# Shaping an antibody interface against YoeB

The starting design is an antibody Fv modelled against a putative bacterial mRNA interferase, YoeB. All structures and binding effects here are computed, not measured.

Target: MQRDFSPHLKESGKEPEHHKPSTSFVTRSALGRRYTKAPRKTEQREAVFQLEFREDLRYWVETDRRAALRIFKLIEAVMRDPFQGIGKPEPLKFLGSGVWSRRITQEHRLVYVVGQNRIDFVQGRYHY

Starting design: VH: QVQLVQSGAEVKKPGASVKVSCKAFGYISRFQVIHWVRQAPGQGLEWVGWIRIKLGVFNYAQKFQGRVTMTRDTSISTAYMELSRLRSDDTAVYYCARYQRKPTLTVIWGQGTMVTVSS VL: DIQMTQSPSSVSASVGDRVTIACRASESISNYLNWYQQRPGKAPQLLIYAASNLASGVPSRFSGSGSGTDFTLTINSLQPEDFATYYCQQAYGTSDTFGGGTKLEIK

Modelled complex:
């Protein structure tokens, strides 16, 4: 099955402080997130797992369990803060705002779409 | 050729609601986004929000939270923008727009829908 | 939402002139900045994407530069058709806010 993405990706290069929790009683701006603060474990959005992503995850469970476990770790980080954290989160410039990626490996990306009420996980295999 | 065709002009009274449609022709990828942008007479462009037709994921500009609702009908490739509790400063042309990626990136705009809010 | 500030709000220039328009974002948007041209009575048209890439059909007299928070649009050797309003737009994060616009008028 062919992906709809351009093969070109840019990494954000940010390595935020998500490796440990911090206090997050902050008023958020209209822009959403402050990069200097880790949120508490409070979900404002639902996670939606699209069919193609579920197929990619099955592939990893069957072929490389370390990659599957990393994807779960990335999902948790995305739900805490879709714009900062592990995996060098980066927006995908040719797909419009709200489409982001994180690195699973050098060759593979987790691609997700950040909406105001939900985050859709769309793809977990290949590089753009 | 990909086109965006919008519903016709509307005249509304303050306090009413308006729902503008934007029908997309041609292939629609799963990431296809429809942006809604308005322009009051003599004023600049103002982003209202976006919705992804196939996914249904959306975001609204902070200014419009609580008054705007964006929906879509994937069976007819149509996005909708509904703005409620209209006031005179909502008078504007409302555009939908989408990216077109080949041969190079550009943006396709709908023809615009004039919404007039007057007593 | 990330705020975008354009300057100047208007500029008068003659055919053949070079014009530079500035756009500043309230926080870093890397290179996720677009420029649009809008002629009177028409829908806007994409001019530049990703800070410096020309959109389809855009003449080479247009160029864009910048990254982070500070961006410029440069128009070399103005033509009569370039008298229009120019908008920057950030496409970072989840919102797509526009700058206030710069009206380019014939002197």
């Amino acid at each position: 099955m062919q992906r709809d993405f351009s093969p070109h990706l840019k990494e954000s290069g940010k390595e935020p402080e998500h490796h440990k929790p911090s206090t997050s009683f902050v008023t958020r701006s209209a822009l959403g997130r402050r990069y200097t603060k880790a949120p508490r474990k409070t979900e404002q959005r639902e996670a939606v797992f699209q069919l193609e992503f579920r197929e990619d995850l099955r592939y990893w469970v069957e072929t490389d369990r370390r990659a599957a476990l990393r994807i779960f770790k990335l999902i948790e980080a995305v739900m805490r803060d879709p714009f900062q954290g592990i995996g060098k989160p980066e927006p995908l410039k040719f797909l419009g705002s709200g489409v982001w990626s994180r690195r699973i490996t050098q060759e593979h990306r987790l691609v997700y779409v950040v909406g105001q009420n939900r985050i859709d996980f769309v793809q977990g295999r290949y590089h753009y | 050729q990909v086109q965006l065709v919008q519903s016709g002009a509307e005249v509304k009274k303050p306090g009413a609601s308006v729902k503008v449609s934007c029908k997309a022709f041609g292939y629609i990828s799963r990431f296809q986004v429809i942006h809604w942008v308005r322009q009051a007479p003599g004023q600049g462009l103002e982003w209202v929000g976006w919705i992804r037709i196939k996914l249904g994921v959306f975001n609204y500009a902070q200014k419009f939270q609580g008054r705007v609702t964006m929906t879509r009908d994937t069976s007819i490739s149509t996005a909708y923008m509904e703005l409620s509790r209209l006031r005179s400063d909502d008078t504007a042309v409302y555009y939908c727009a989408r990216y077109q990626r080949k041969p190079t990136l550009t943006v396709i705009w709908g023809q615009g829908t004039m919404v007039t809010v007057s007593s | 939402d990330i705020q975008m500030t354009q300057s100047p709000s208007s500029v008068s220039a003659s055919v053949g002139d070079r014009v530079t328009i500035a756009c500043r974002a309230s926080e870093s948007i890397s290179n996720y900045l677009n420029w649009y041209q809008q002629r009177p009575g028409k829908a806007p048209q994409l001019l530049i994407y990703a800070a410096s890439n020309l959109a389809s059909g855009v003449p080479s007299r247009f160029s864009g530069s910048g990254s982070g928070t500070d961006f410029t649009l440069t128009i070399n050797s103005l033509q009569p058709e370039d008298f229009a309003t120019y908008y920057c737009q950030q496409a970072y994060g989840t919102s797509d806010t526009f700058g206030g616009g710069t009206k380019l008028e014939i002197k």

Numbering is sequential along each chain. The heavy chain covers target strands bearing Val99, Val111, Val113 and Val122 and reaches the Gln116 loop. Both chains meet the target loop spanning Pro91 to Gly98.

Each candidate modifies the reference, the best design so far, and only improvements carry forward.

## 1. Heavy-chain p.Val57Met

Heavy-chain Val57, in CDR-H2, rests against target Val113 and Asp120. In the p.Val57Met variant, predicted recognition of YoeB is far poorer. No reliable pose emerges; methionine may be too long for this space.

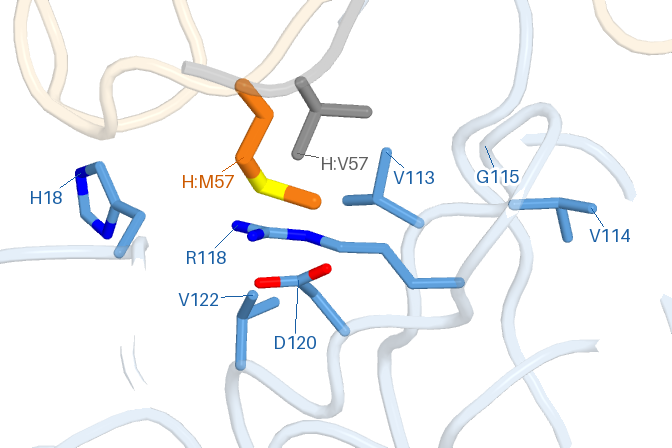
Heavy-chain p.Val57Met, old side chain gray and new orange, with target residues including Val113 and Asp120 in blue. The close-ups each come from a single predicted structure, whose polar contacts are dashed; a bond that most other predictions lack is treated as absent in the text.

## 2. Light-chain p.Thr94Ser

Light-chain Thr94, in CDR-L3, touches target Phe83 and Val114, and its backbone hydrogen-bonds to target Ser97. Engineered into the reference, p.Thr94Ser roughly preserves predicted binding and is not kept. Serine retains only the Val114 contact and the pose shifts, so threonine's methyl group seems dispensable.

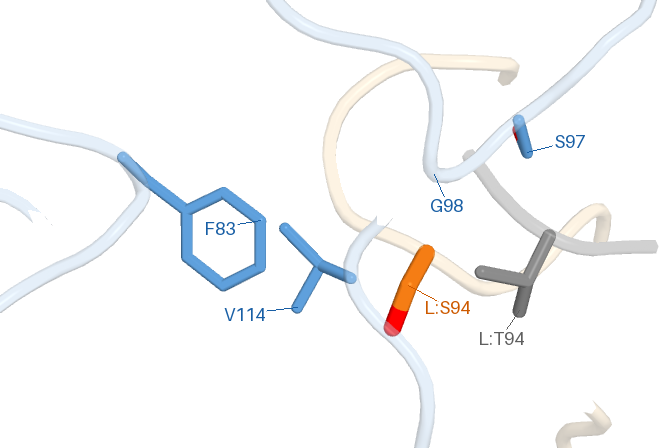
Light-chain p.Thr94Ser with target Phe83, Ser97 and Val114.

## 3. Heavy-chain p.Phe31Val + p.Leu55Glu

Heavy-chain Phe31, in CDR-H1, covers target Leu95 and the strand valines. Heavy-chain Leu55 contacts target Gln50, Val113 and Arg118. The predicted effect of the pair is much weaker binding. No dependable pose results. Shrinking one hydrophobic side chain and charging another probably suits this greasy patch poorly, though their effects cannot be separated.

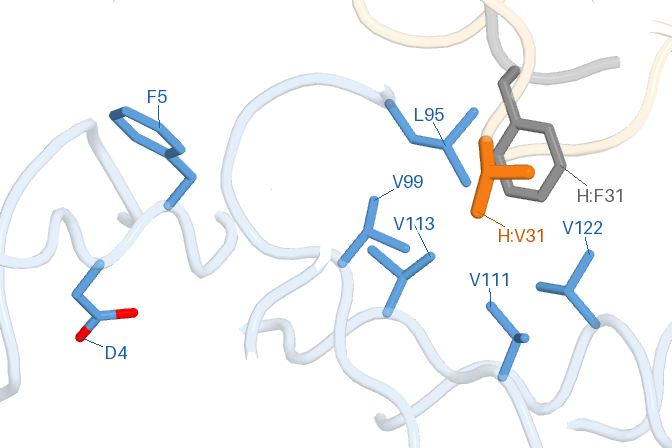
Heavy-chain p.Phe31Val with target Leu95, Val99, Val111, Val113 and Val122.

## 4. Light-chain p.Tyr92Leu

Light-chain Tyr92, in CDR-L3, lies against target Pro91 and Trp100. In the p.Tyr92Leu variant, modelled recognition is poorer. Leucine only grazes Pro91, and nearby light-chain hydrogen bonds disappear. A broad aromatic ring probably bridges the target's rings better.

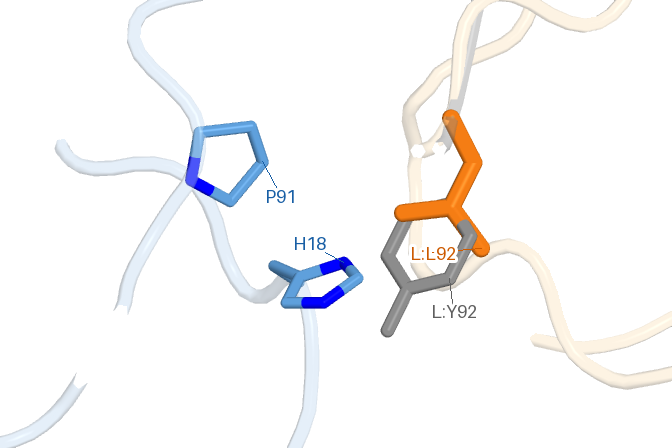
Light-chain p.Tyr92Leu with target His18 and Pro91, the old binder overlaid on the new pose.

## 5. Light-chain p.Tyr32Glu + p.Gly93Val

Light-chain Tyr32, in CDR-L1, contacts target Pro91 and Lys93, while the light-chain Gly93 backbone hydrogen-bonds to target Gly98 and Trp100. Built into the reference, the pair greatly loosens predicted binding. The pose is uncertain. Losing the ring, crowding the close backbone approach with valine, or both could be responsible.

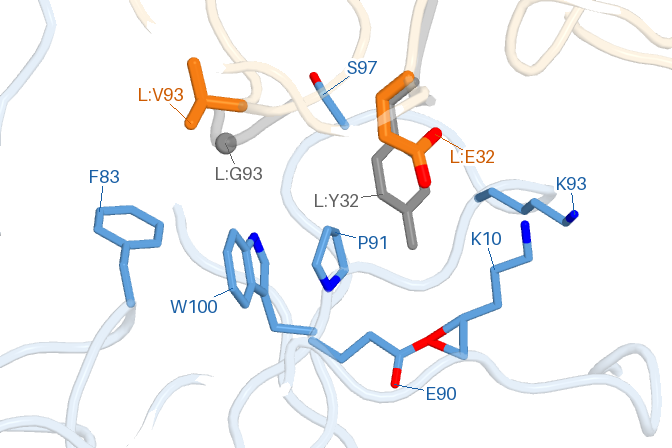
Light-chain p.Tyr32Glu + p.Gly93Val, overlaid on the earlier pose, with target Pro91, Lys93 and Trp100.

## 6. Heavy-chain p.Gly56Tyr + light-chain p.Thr94Gly

Heavy-chain Gly56, in CDR-H2, just brushes target Arg118; light-chain Thr94 meets target Phe83, Ser97 and Val114. The expected effect is much weaker binding. No convincing pose is found. Tyrosine may strain the heavy-chain loop, while glycine may sacrifice packing that even serine retained.

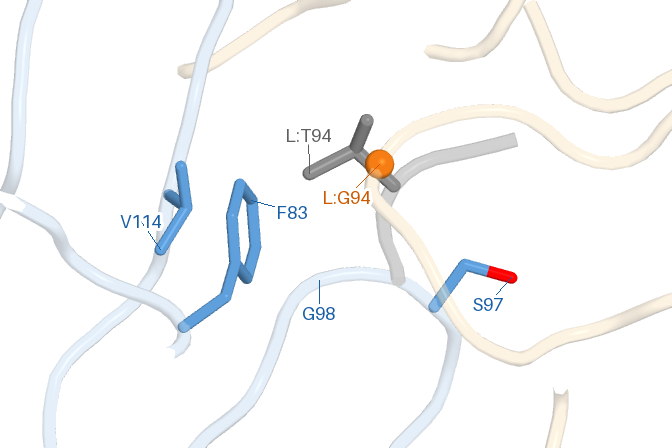
Light-chain p.Thr94Gly with target Phe83, Ser97 and Val114.

## 7. Heavy-chain p.Val57Thr + p.Phe58Tyr

Heavy-chain Val57 touches target Val113 and Asp120. Its neighbour Phe58 lies against target Gln116, their backbones hydrogen-bonded. In this variant, predicted recognition is far poorer. Both replacements introduce a hydroxyl, which can be costly to bury, but there is no trustworthy pose to show the cause.

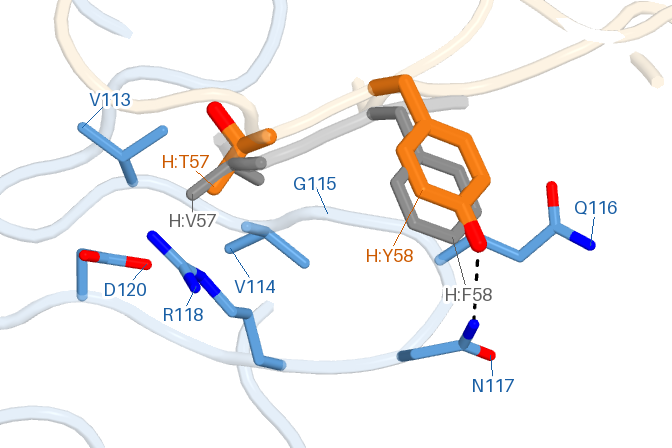
Heavy-chain p.Val57Thr + p.Phe58Tyr with target Val113, Gln116 and Asp120.

## 8. Light-chain p.Tyr49Val

Light-chain Tyr49, a framework residue, leans on target Phe94. Introduced into the reference, p.Tyr49Val leaves computed binding about the same and is not kept. Valine still reaches Phe94, suggesting that a smaller hydrophobic group suffices.

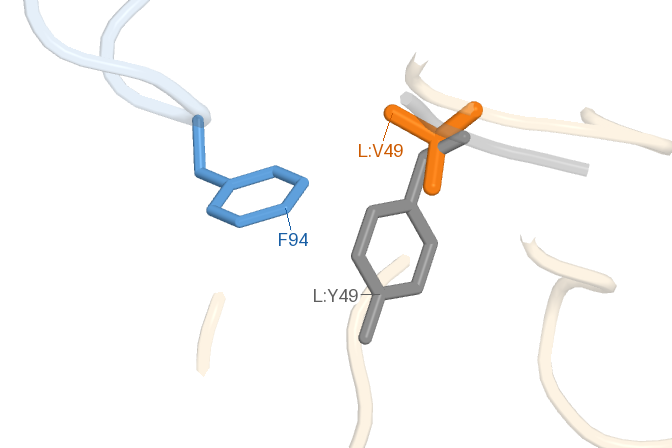
Light-chain p.Tyr49Val with target Phe94.

## 9. Heavy-chain p.Ser29Gly + light-chain p.Asp96Ser

Heavy-chain Ser29, in CDR-H1, touches target Asp4; light-chain Asp96, in CDR-L3, hydrogen-bonds to target Ser97. The computed effect is weaker binding. Neither new residue holds a steady contact, the pose shifts, and Ser97 also loses its bonds to heavy-chain Trp50 and light-chain Thr94. That disrupted network may explain the decline.

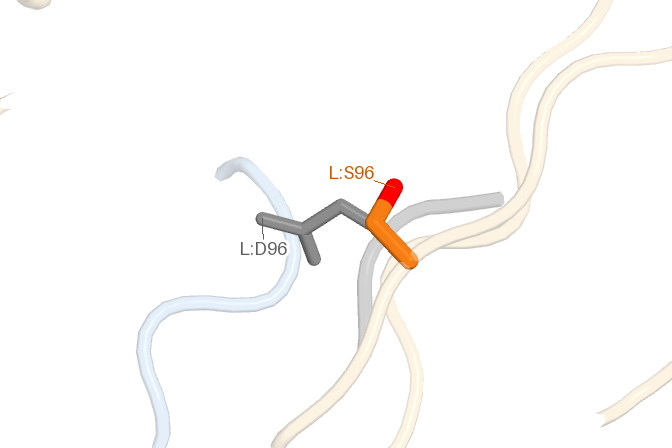
Light-chain p.Asp96Ser, the old binder overlaid on the new pose, with no target residue near enough to draw.

## 10. Heavy-chain p.Phe58Tyr + p.Arg101Pro

Heavy-chain Phe58 sits against target Gln116, while heavy-chain Arg101, in CDR-H3, skims target Phe94. In this variant, predicted recognition is better, and it becomes the reference.

Tyrosine keeps the Gln116 contacts and adds a hydrogen bond to target Asn117. Proline hardly reaches Phe94 but may stiffen its own loop, so either replacement could help. The result also casts suspicion on threonine in candidate 7.

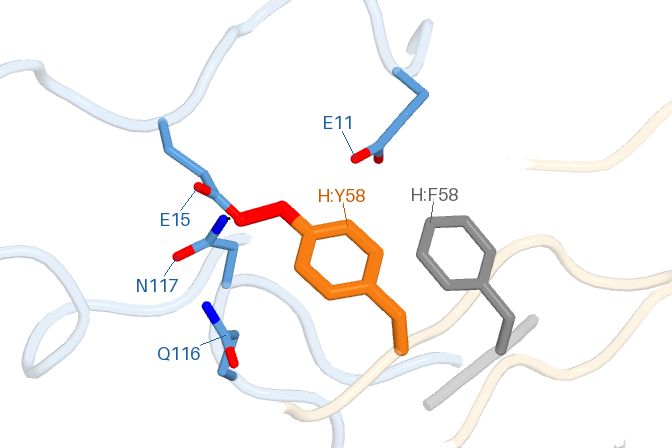
Heavy-chain p.Phe58Tyr with target Gln116 and Asn117.

## 11. Heavy-chain p.Tyr58Ile + light-chain p.Gly93Ser

Heavy-chain Tyr58 engages target Gln116 and Asn117; light-chain Gly93 bonds to target Gly98 and Trp100. Engineered into the reference, the pair sharply loosens modelled binding. Isoleucine keeps only the backbone bond to Gln116, and serine trades glycine's bonds for a backbone bond to target Ser97. Either loss could matter.

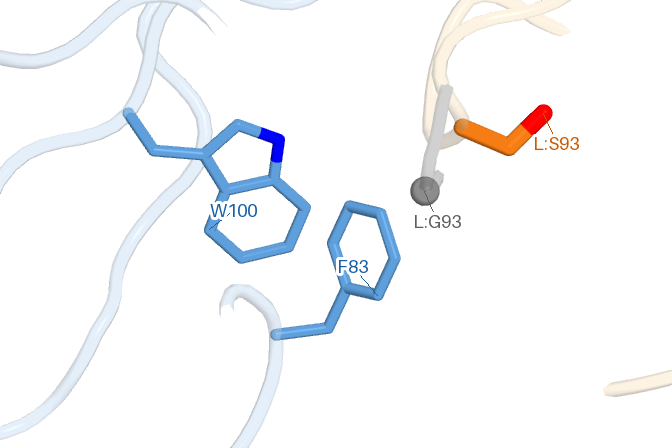
Light-chain p.Gly93Ser with target Phe83 and Trp100.

## 12. Heavy-chain p.Asn59Phe + light-chain p.Asp96Lys

Heavy-chain Asn59, in CDR-H2, now only grazes target Gln116; light-chain Asp96 hydrogen-bonds to target Ser97. The expected effect is much weaker binding. The pose is unresolved. Lysine cannot accept a hydrogen bond as aspartate does, and phenylalanine may crowd the Gln116 loop.

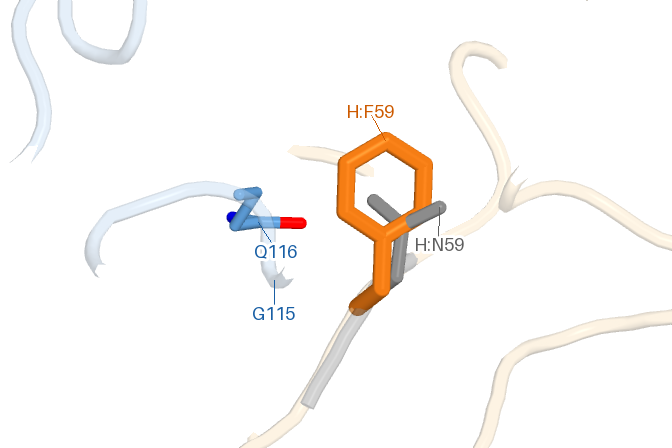
Heavy-chain p.Asn59Phe, overlaid on the earlier pose, with target Gly115 and Gln116.

## 13. Heavy-chain p.Trp50Tyr

Heavy-chain Trp50, in CDR-H2, covers target Ser97 and Gly98 and hydrogen-bonds to that serine. In the p.Trp50Tyr variant, predicted recognition is far poorer. Tyrosine bonds to the Ser97 backbone but misses Gly98, and heavy-chain Tyr99 leaves target Gly96. Contacts gained elsewhere apparently cannot replace the larger ring's fit against this loop.

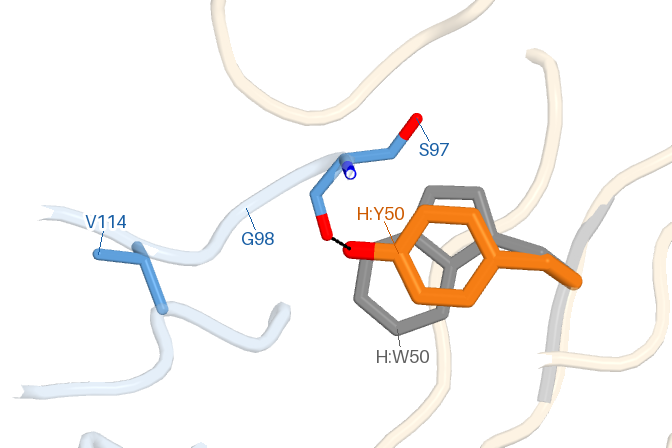
Heavy-chain p.Trp50Tyr with target Ser97, Gly98 and Val114, the old binder overlaid on the new pose.

## 14. Heavy-chain p.Val57Thr

Heavy-chain Val57 still rests on target Val113 and Asp120. Placed in the reference, p.Val57Thr greatly loosens predicted binding. Threonine retains Val113 and hydrogen-bonds to Asp120, but bonds to target Ser97 vanish elsewhere. Together with methionine's result, this suggests that both size and nonpolar character matter here.

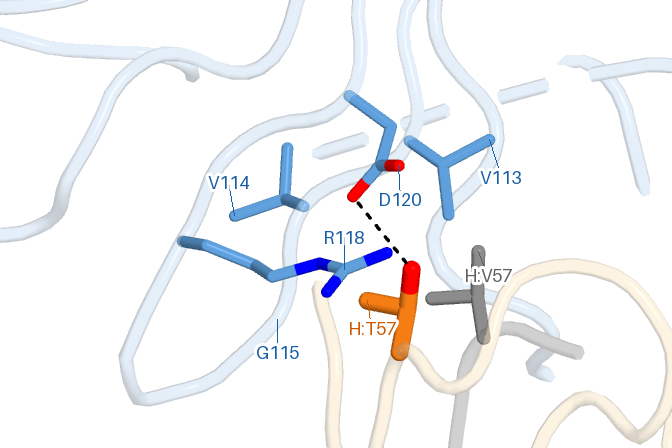
Heavy-chain p.Val57Thr with target Val113, Arg118 and Asp120.

## 15. Light-chain p.Asn31Asp

Light-chain Asn31, in CDR-L1, makes glancing contact with target Lys93. The predicted effect of p.Asn31Asp is stronger binding, and this candidate becomes the reference. Aspartate forms a salt bridge with Lys93, and heavy-chain Pro101 gains contact with target Leu95. Adding a complementary charge without extra bulk probably explains the gain.

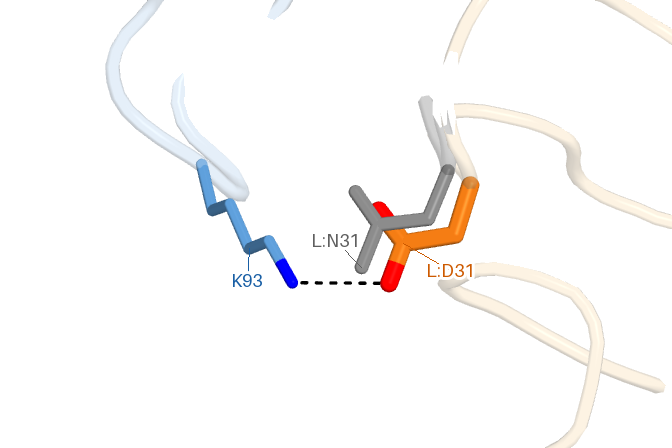
Light-chain p.Asn31Asp with target Lys93.

## 16. Heavy-chain p.Arg30Ile

Heavy-chain Arg30, in CDR-H1, forms a salt bridge with target Glu52 and both touches and hydrogen-bonds to target Val122. In the p.Arg30Ile variant, modelled recognition is essentially intact, and the reference stands. Isoleucine keeps only the Val122 packing, so the salt bridge may contribute little overall.

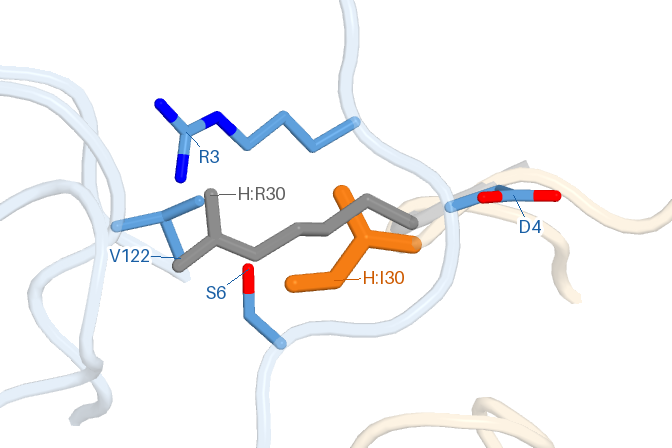
Heavy-chain p.Arg30Ile with target Arg3, Asp4 and Val122, the old binder overlaid on the new pose.

## 17. Heavy-chain p.Arg52Phe

Heavy-chain Arg52, in CDR-H2, hydrogen-bonds to the target backbone at Leu95 and Ser97. Engineered into the reference, p.Arg52Phe loosens predicted binding. Phenylalanine settles against target Val99 and Val113, while heavy-chain Tyr60 and Pro101 lose packing. The new hydrophobic contact apparently cannot replace arginine's hold on the loop.

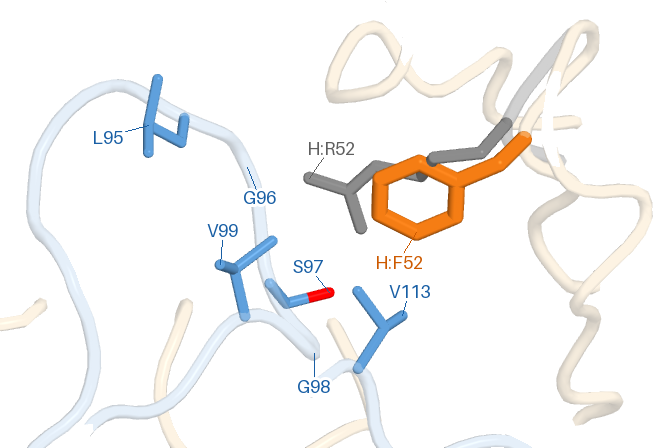
Heavy-chain p.Arg52Phe with target Leu95, Ser97, Val99 and Val113.

## What YoeB wants from a binder

The best design is candidate 15, carrying heavy-chain p.Phe58Tyr + p.Arg101Pro and light-chain p.Asn31Asp. It is predicted to bind far better than the starting design, with a confidently modelled interface.

Final design: VH: QVQLVQSGAEVKKPGASVKVSCKAFGYISRFQVIHWVRQAPGQGLEWVGWIRIKLGVYNYAQKFQGRVTMTRDTSISTAYMELSRLRSDDTAVYYCARYQPKPTLTVIWGQGTMVTVSS VL: DIQMTQSPSSVSASVGDRVTIACRASESISDYLNWYQQRPGKAPQLLIYAASNLASGVPSRFSGSGSGTDFTLTINSLQPEDFATYYCQQAYGTSDTFGGGTKLEIK

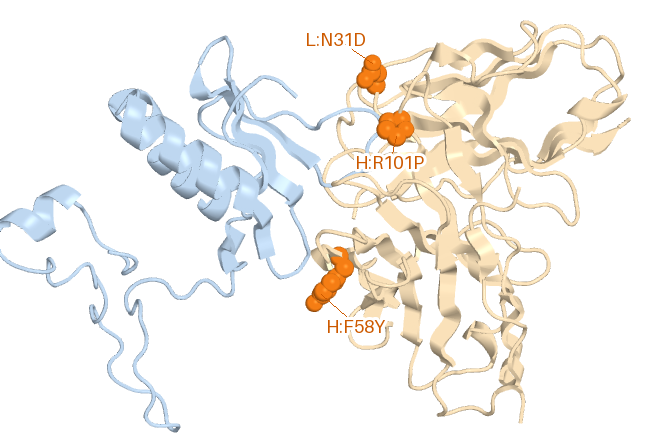
The final complex, target pale blue and binder pale orange, with side chains changed from the start as orange spheres.

Over the target's valine-rich strands, the predictions favor hydrophobic side chains: compact heavy-chain Val57 and probably heavy-chain Phe31 and Leu55, which were only changed together. Along the target loop from Pro91 to Gly98, they favor the broad rings of heavy-chain Trp50 and light-chain Tyr92, hydrogen bonding from heavy-chain Arg52, and acidic light-chain Asp31 opposite target Lys93.

Paired replacements give more tentative support to heavy-chain Tyr58 beside target Gln116 and Asn117, heavy-chain Pro101 near target Phe94, tiny light-chain Gly93, and light-chain Asp96 as an acceptor for target Ser97. Heavy-chain position 30 and light-chain positions 49 and 94 each tolerate a smaller residue.

The predictions argue against lengthening heavy-chain Val57 or making it polar, shrinking heavy-chain Trp50 or light-chain Tyr92, and trading the backbone bonds made by heavy-chain Arg52 for hydrophobic bulk. A new contact appears most useful when the surrounding interface stays in place.